# Mutating a nanobody against copper resistance protein NlpE

The target is copper resistance protein NlpE from Flavobacteriaceae, possibly a single domain of it.

Target sequence: MKKILVSALLICGFSSCAQELTCADFKTGEFLIPADSLNAQSFKVTRKDGQQIELDEKGDETLVDIKYKDDCNYILTYNENSKNLDELARYINASGGIRVEVLKIEGDTLTYSGVIENDSLRYEMPGKLVKLK

Starting nanobody: QVKLQESGGGLVQPGESLTLSCAVSVRINEDYVLGWYRQAPGKQREMVASINSDGGTRYLDSVKGRFTVSRDNTKNTVKLQMNSLKPEDTAIYYCNAIDTANGELNMYWGQGTQVTVSS

Structure prediction before any mutation:
């Protein structure tokens, strides 16, 4: 009896202590794209009003537009006004951008699958987005 | 590191033909999408033709029916046959390779070859 009551009462209420994030929580705010096999360096990401600003370790910014199909499914395209737009980014845009599907959210970490596809190529890039604020 | 070297550019009259060739420094395999881009003075680089490992091709609308891309995996070459050339086709032509091996996405460029169609 005392053991069960102490365990139940000492564990914070689920809504107060264990707040589960959803796809909507990743639409606005500050995030980290950690380094992986595709990107040797990490990127700081700011999302606001359907835009994503990616900041690399050298301080160079890349502007990305986000078009949501729903909170968990969206298309990324590189903004043509971005200073550092390269030919790979232009190729990706000409293919219709990167189609992103959120696969899971664990704590503050969103795992996604991004797909670049045209008549010549289908390329899948997995990744993670870590919520900072 | 993949290196690409174009050849076959030059000066021609309208209606004439040229064949561009691109030597690829590594064995071409199923992980490569190969193609040709061009850049005219003051313009953005644009895709002209591409060919995937299955032989599927794509063409810029303005060159369809006049240009043919091909690849020879045993000779590590990509070719662009350009027929019925027009002054509007004047540009630097670049060989391009997209490598998807090992879960990466890498894009490689040649140094370019000039094609000039007199006006």
């Amino acid at each position: 009896m005392k053991k069960i009551l102490v365990s139940a009462l000492l564990i914070c209420g689920f809504s107060s202590c264990a707040q589960e994030l959803t796809c909507a929580d990743f639409k606005t705010g500050e995030f980290l794209i950690p380094a992986d096999s595709l990107n040797a360096q990490s990127f700081k990401v700011t999302r606001k009003d359907g835009q994503q600003i990616e900041l690399d370790e050298k301080g160079d910014e890349t502007l990305v537009d986000i078009k949501y199909k729903d909170d968990c499914n969206y298309i990324l395209t590189y903004n043509e006004n971005s200073k550092n737009l390269d030919e790979l980014a232009r190729y990706i845009n000409a293919s219709g951008g990167i189609r992103v599907e959120v696969l899971k959210i664990e704590g503050d970490t969103l795992t996604y699958s991004g797909v670049i596809e045209n008549d010549s190529l289908r390329y899948e890039m997995p990744g993670k987005l870590v919520k900072l604020k | 590191q993949v290196k690409l070297q174009e050849s076959g550019g030059g000066l021609v009259q309208p209606g004439e033909s040229l064949t561009l060739s691109c030597a690829v420094s590594v064995r071409i395999n199923e992980d490569y999408v190969l193609g040709w881009y061009r850049q005219a003075p003051g313009k953005q680089r644009e895709m002209v033709a591409s060919i995937n490992s299955d032989g599927g091709t794509r063409y810029l609308d303005s060159v369809k029916g006049r240009f043919t891309v091909s690849r020879d995996n045993t000779k590590n070459t990509v070719k662009l046959q350009m027929n019925s050339l027009k002054p509007e086709d004047t540009a630097i032509y670049y060989c391009n390779a997209i490598d998807t091996a090992n879960g990466e996405l890498n894009m490689y460029w040649g140094q370019g070859t000039q094609v000039t169609v007199s006006s």

The site combines helical target residues E87, L88, R90 and Y91, strand residues I116, N118, L121 and Y123, and loop residues L38, D119 and S120. The nanobody's CDR1 and CDR2 meet target D119 to L121, while CDR3 lies against target E87, L88, Y91 and Y123. Numbering is sequential along each chain and follows no antibody scheme.

Mutations are made in the binder, always on the best design so far, called the template. All structures and outcomes here are predicted, and none is measured.

## Variant 1: N52S, G103R, E104R

G103 hydrogen-bonds through its backbone to target Y123. N52 grazes target D119 and S120, and E104 grazes target L38 and Y123. The variant ranks worse and is dropped. R103 gains a salt bridge to target D36, R104 meets target F43, and S52 rests on target S120. These added contacts do not explain the decline.

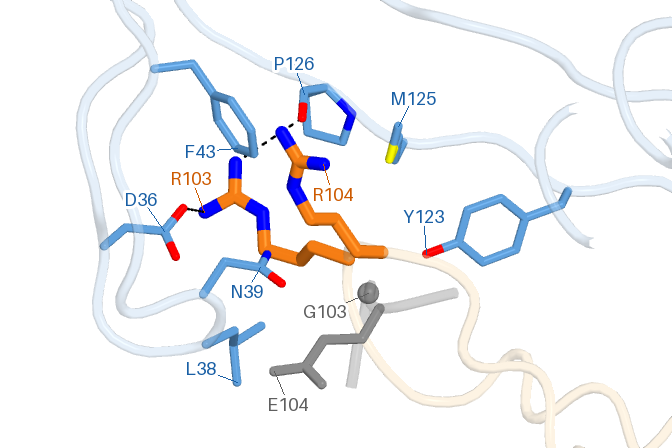
G103R and E104R near target D36, F43 and Y123, with old side chains gray, new ones orange and target residues blue. These views use one predicted model apiece and draw its polar contacts as dashes; some don't hold up in repeat predictions, and the text doesn't count them.

## Variant 2: D54E, E104Q, L105F

L105 in CDR3 rests against target L88 and Y123, while E104 is peripheral and D54 makes no steady contact. The modelled interaction gets stronger, and this becomes the template. F105 additionally reaches target Y91, I92, I116 and L121, and binder N52 gains a hydrogen bond to the backbone of target S120. The larger ring plausibly covers the hydrophobic patch better, though its effect is not isolated.

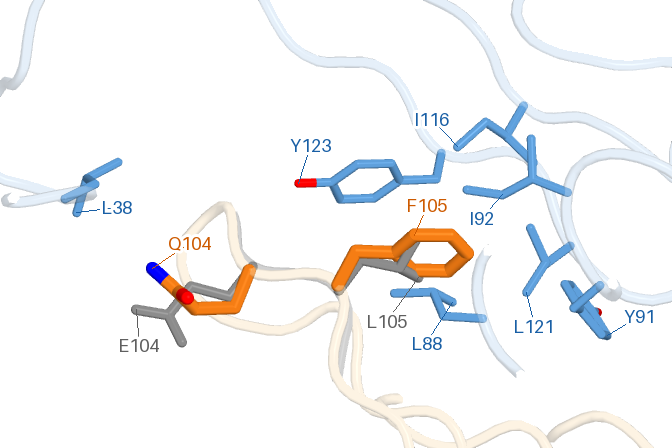
L105F and E104Q with target L38, L88, Y91 and Y123.

## Variant 3: G56N, R58I

In CDR2, R58 lies against target N118 and D119, and G56 has no steady partner. The variant outperforms the template in silico and replaces it. I58 extends its contacts to target S120, N56 brushes the same loop, and framework M47 meets target Y91. A compact side chain may fit this loop better than arginine, but either mutation could be responsible.

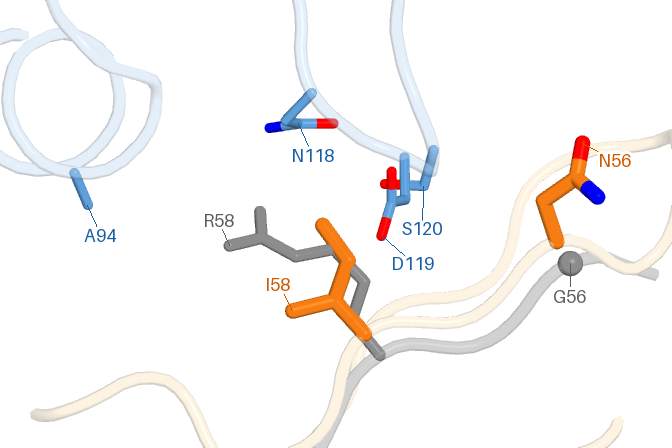
R58I and G56N beside target N118, D119 and S120.

## Variant 4: I98F, G103L

I98 touches target Y91, and G103 bonds to target Y123. This pair ranks far worse, with no reliable placement on the target. Both side chains grow, so crowding is a possible cause.

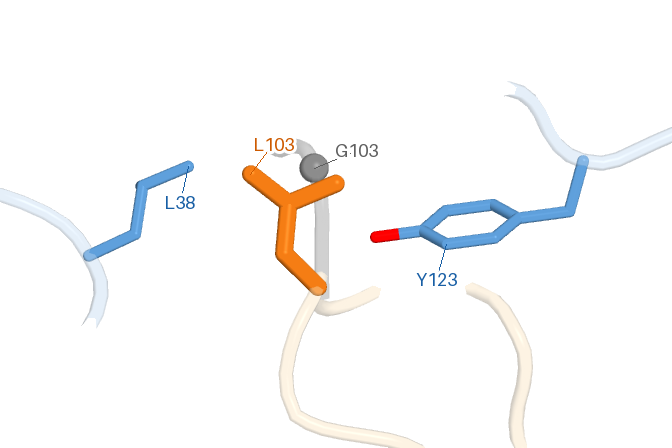
G103L with target L38 and Y123.

## Variant 5: V33M, S50N, G103T

V33 sits against target S120 and L121, while S50 and G103 hydrogen-bond to target S120 and Y123, respectively. The modelled interaction gets much weaker, and its geometry becomes uncertain. Larger residues may deny the target loop its close approach.

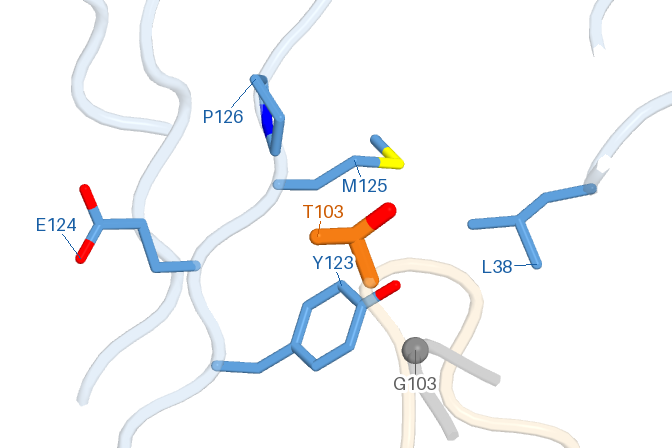
G103T near target L38, Y123 and M125.

## Variant 6: N52Y, T57I, I58R, G103A

N52, T57 and I58 line the target's N118 to S120 stretch, and G103 bonds to target Y123. The variant underperforms badly in silico, yielding no dependable complex. Losing the N52 hydrogen bond and I58 packing may contribute.

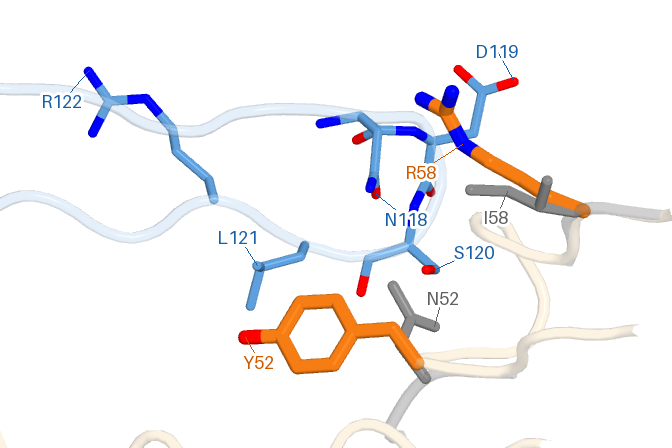
I58R and N52Y beside target N118, D119 and S120.

## Variant 7: T100I, N102L, F105H

T100 contacts target Y123, N102 grazes target L38, and F105 covers the hydrophobic patch. The design ranks far below the template and cannot be placed with confidence. Histidine, more polar than phenylalanine, may suit that patch poorly.

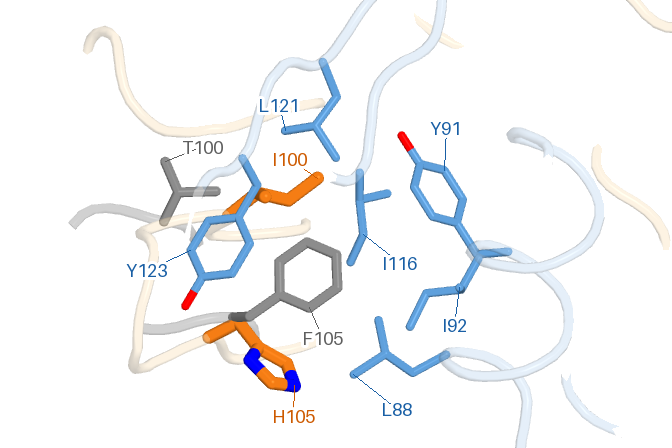
F105H and T100I with target L88, Y91 and Y123.

## Variant 8: N56L, Q104Y, F105S

N56 and Q104 touch the target only lightly, whereas F105 packs extensively. The modelled interaction weakens sharply, leaving no clear binding mode. Small, polar serine probably cannot replace the ring's nonpolar surface.

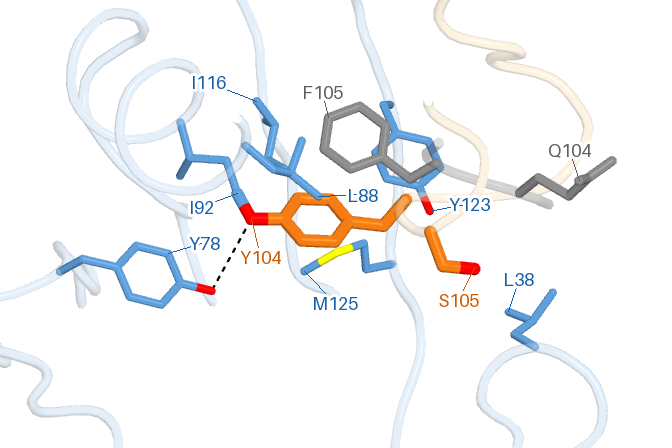
F105S and Q104Y among target L38, L88, I116 and Y123.

## Variant 9: I58L, T100V, N102L, F105N

I58 lies on target N118 to S120, T100 on target Y123 and F105 on the hydrophobic patch, with N102 near target L38. The variant ranks much worse, and its position is unresolved. An amide facing nonpolar residues is one plausible cause among four mutations.

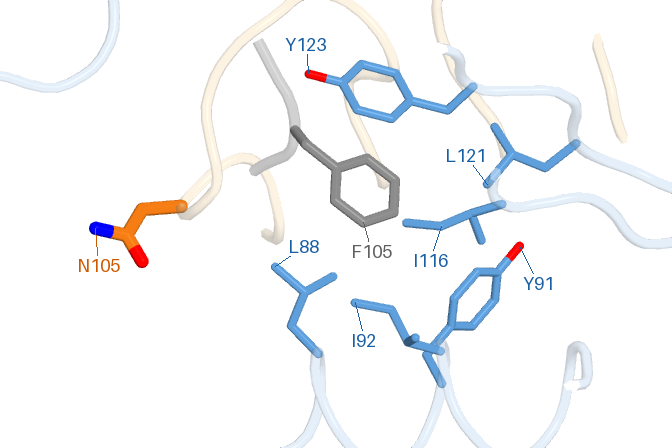
F105N with target L88, Y91, I116 and Y123.

## Variant 10: I98V, F105H

Both original residues contact target Y91. In silico, the variant falls far short of the template, without a trustworthy complex. Histidine is again suspect, although shortening residue 98 could also loosen the packing.

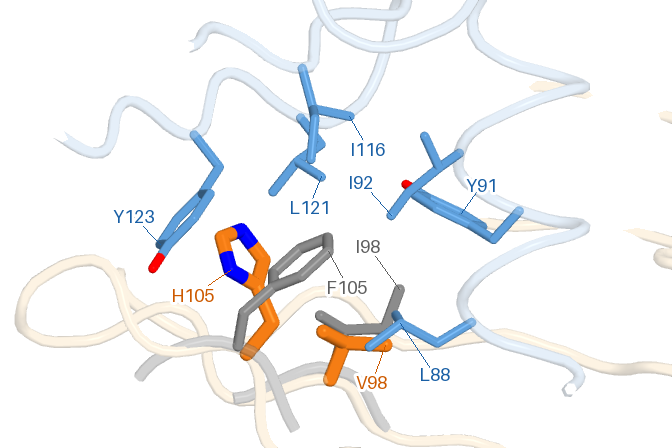
F105H and I98V near target Y91, L121 and Y123.

## Variant 11: T57I, I98V, T100L

T57 skims target D119, while I98 and T100 rest on target Y91 and Y123, respectively. The modelled interaction becomes far weaker, and no convincing arrangement emerges. Keeping F105 is evidently insufficient, and side-chain shape beside the two tyrosines may matter too.

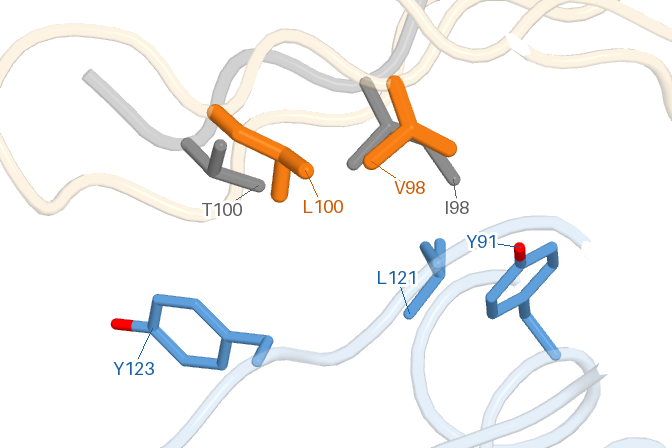
T100L and I98V with target Y91, L121 and Y123.

## Variant 12: S50L, F105L

S50 hydrogen-bonds to target S120, and F105 spans the hydrophobic patch. The result ranks far worse, with no reliable docking. Because the starting design accommodates L105, suspicion falls on replacing the S50 hydroxyl with a bulky nonpolar group.

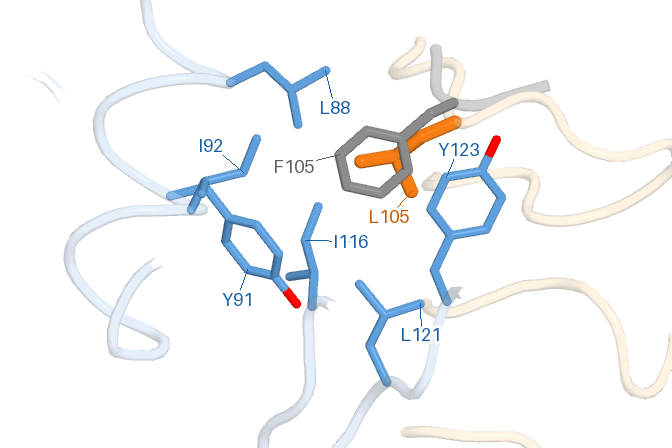
F105L beside target L88, Y91 and Y123.

## Variant 13: L34M, F105L

Here the same change over the hydrophobic patch accompanies one at L34, a CDR1 residue without steady target contact. The variant ranks about level with the template, which is retained. L105 touches only target L88 and Y123, so the ring's wider reach appears dispensable here. This further implicates S50L in variant 12.

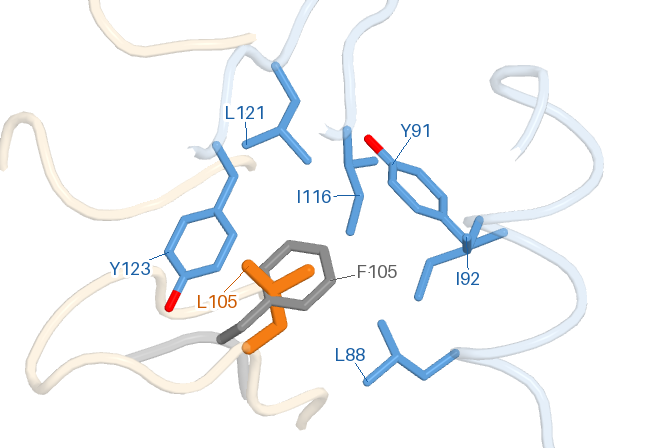
F105L with target L88, I92, I116 and Y123.

## Variant 14: N56Q, I98D

N56 brushes target D119 and S120, and I98 leans on target Y91. The variant heavily underperforms in silico and finds no well-defined position. Burying a charged aspartate against an aromatic ring is the likelier liability.

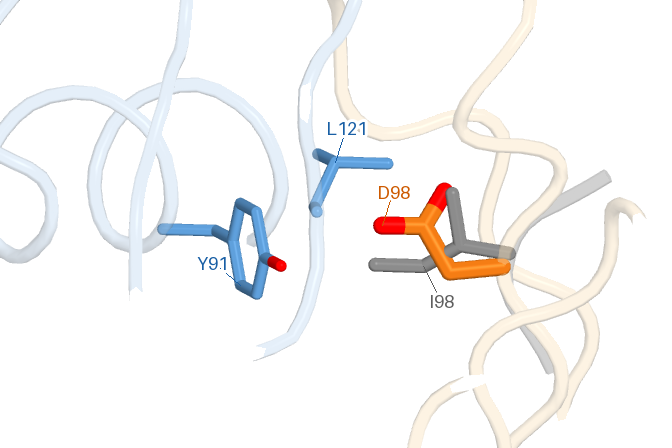
I98D near target Y91 and L121.

## Variant 15: N52Y, T100G, G103Y, F105L

N52 bonds to target S120, while T100, G103 and F105 all engage target Y123. The ranking is far worse, and the contacts cannot be read reliably. Since L105 is tolerated elsewhere, the other mutations probably account for the loss.

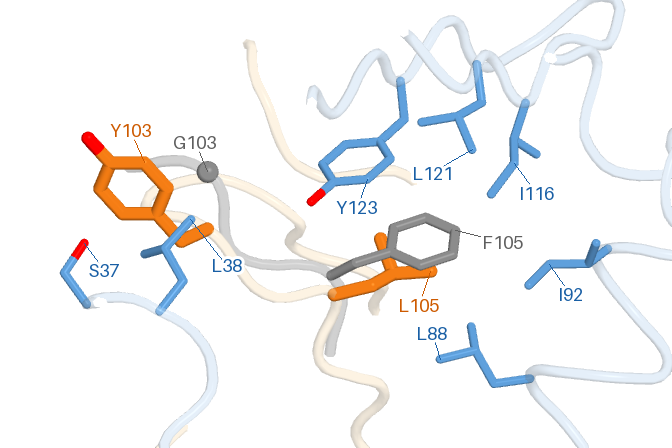
F105L and G103Y among target L38, L88 and Y123.

## Variant 16: N56G, G103D, F105L

N56 grazes target D119 and S120, and both G103 and F105 contact target Y123. The modelled interaction gets weaker, so variant 3 remains the template. D103 keeps the backbone hydrogen bond and meets target L38, while the G56 backbone bonds to target S120. L105 loses the same contacts as in variant 13, leaving the decline unexplained.

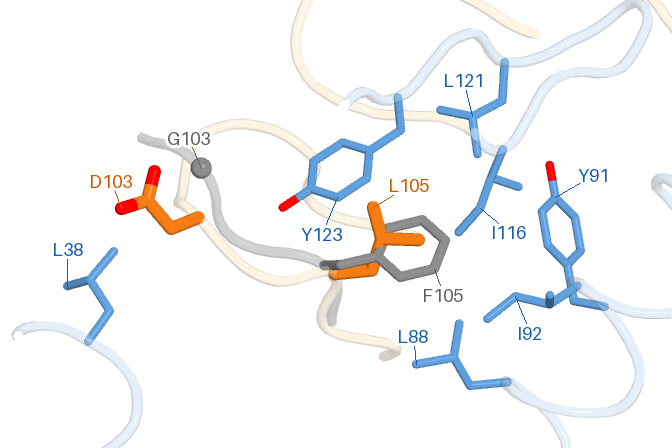
F105L and G103D with target L38, L88 and Y123.

## Variant 17: L34M, I98L, A101G, F105L

I98 contacts target Y91 and F105 the hydrophobic patch, while L34 and A101 have no steady target partners. The variant ranks better and becomes the template. L98 still meets target Y91, L105 touches target L88 and Y123, and M34 and G101 make no lasting contact. Because L34M with F105L is neutral in variant 13, the gain points to I98L, A101G or both. A better fit against the tyrosine or a more flexible CDR3 could explain it, but the contacts do not decide.

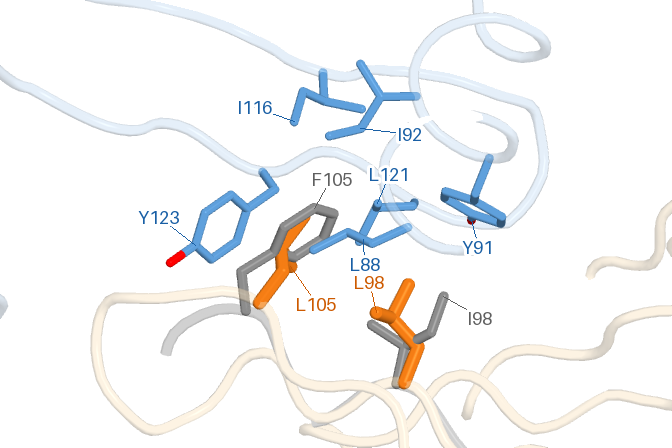
F105L and I98L beside target L88, Y91 and Y123.

## The resulting design

Variant 17 is the best overall and ranks far better than the start. It carries L34M, D54E, G56N, R58I, I98L, A101G and E104Q, with position 105 back at leucine.

Final sequence: QVKLQESGGGLVQPGESLTLSCAVSVRINEDYVMGWYRQAPGKQREMVASINSEGNTIYLDSVKGRFTVSRDNTKNTVKLQMNSLKPEDTAIYYCNALDTGNGQLNMYWGQGTQVTVSS

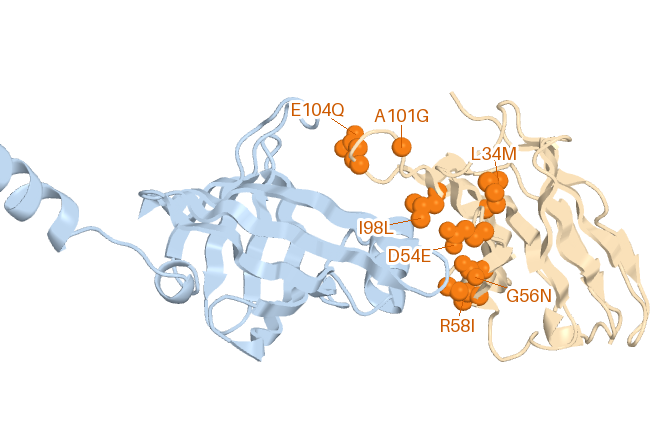
The final complex, with the target pale blue, the binder pale orange and side chains that differ from the start as orange spheres.

## What this target wants from a binder

The predictions favor nonpolar CDR3 side chains against target L88, Y91 and Y123: leucine or isoleucine at 98, and leucine or phenylalanine at 105. They also favor keeping T100 and G103 beside target Y123, which hydrogen-bonds with the backbone of binder residues 103 and 104. Around target N118 to L121, the preferred arrangement has V33 and I58 for packing, with S50 and N52 hydrogen-bonding to target S120.

The confidently modelled final interface also uses positions never varied. M107 lies on target E87, L88 and Y91. In the framework, Q44 bonds to target R90, R45 and W109 contact target E87, and M47 meets target Y91.

The predictions disfavor polar residues at 105, aspartate at 98, larger residues at 50 or 52, and replacement of T100 or G103. Each of these warnings is inferred from mutations made in combination.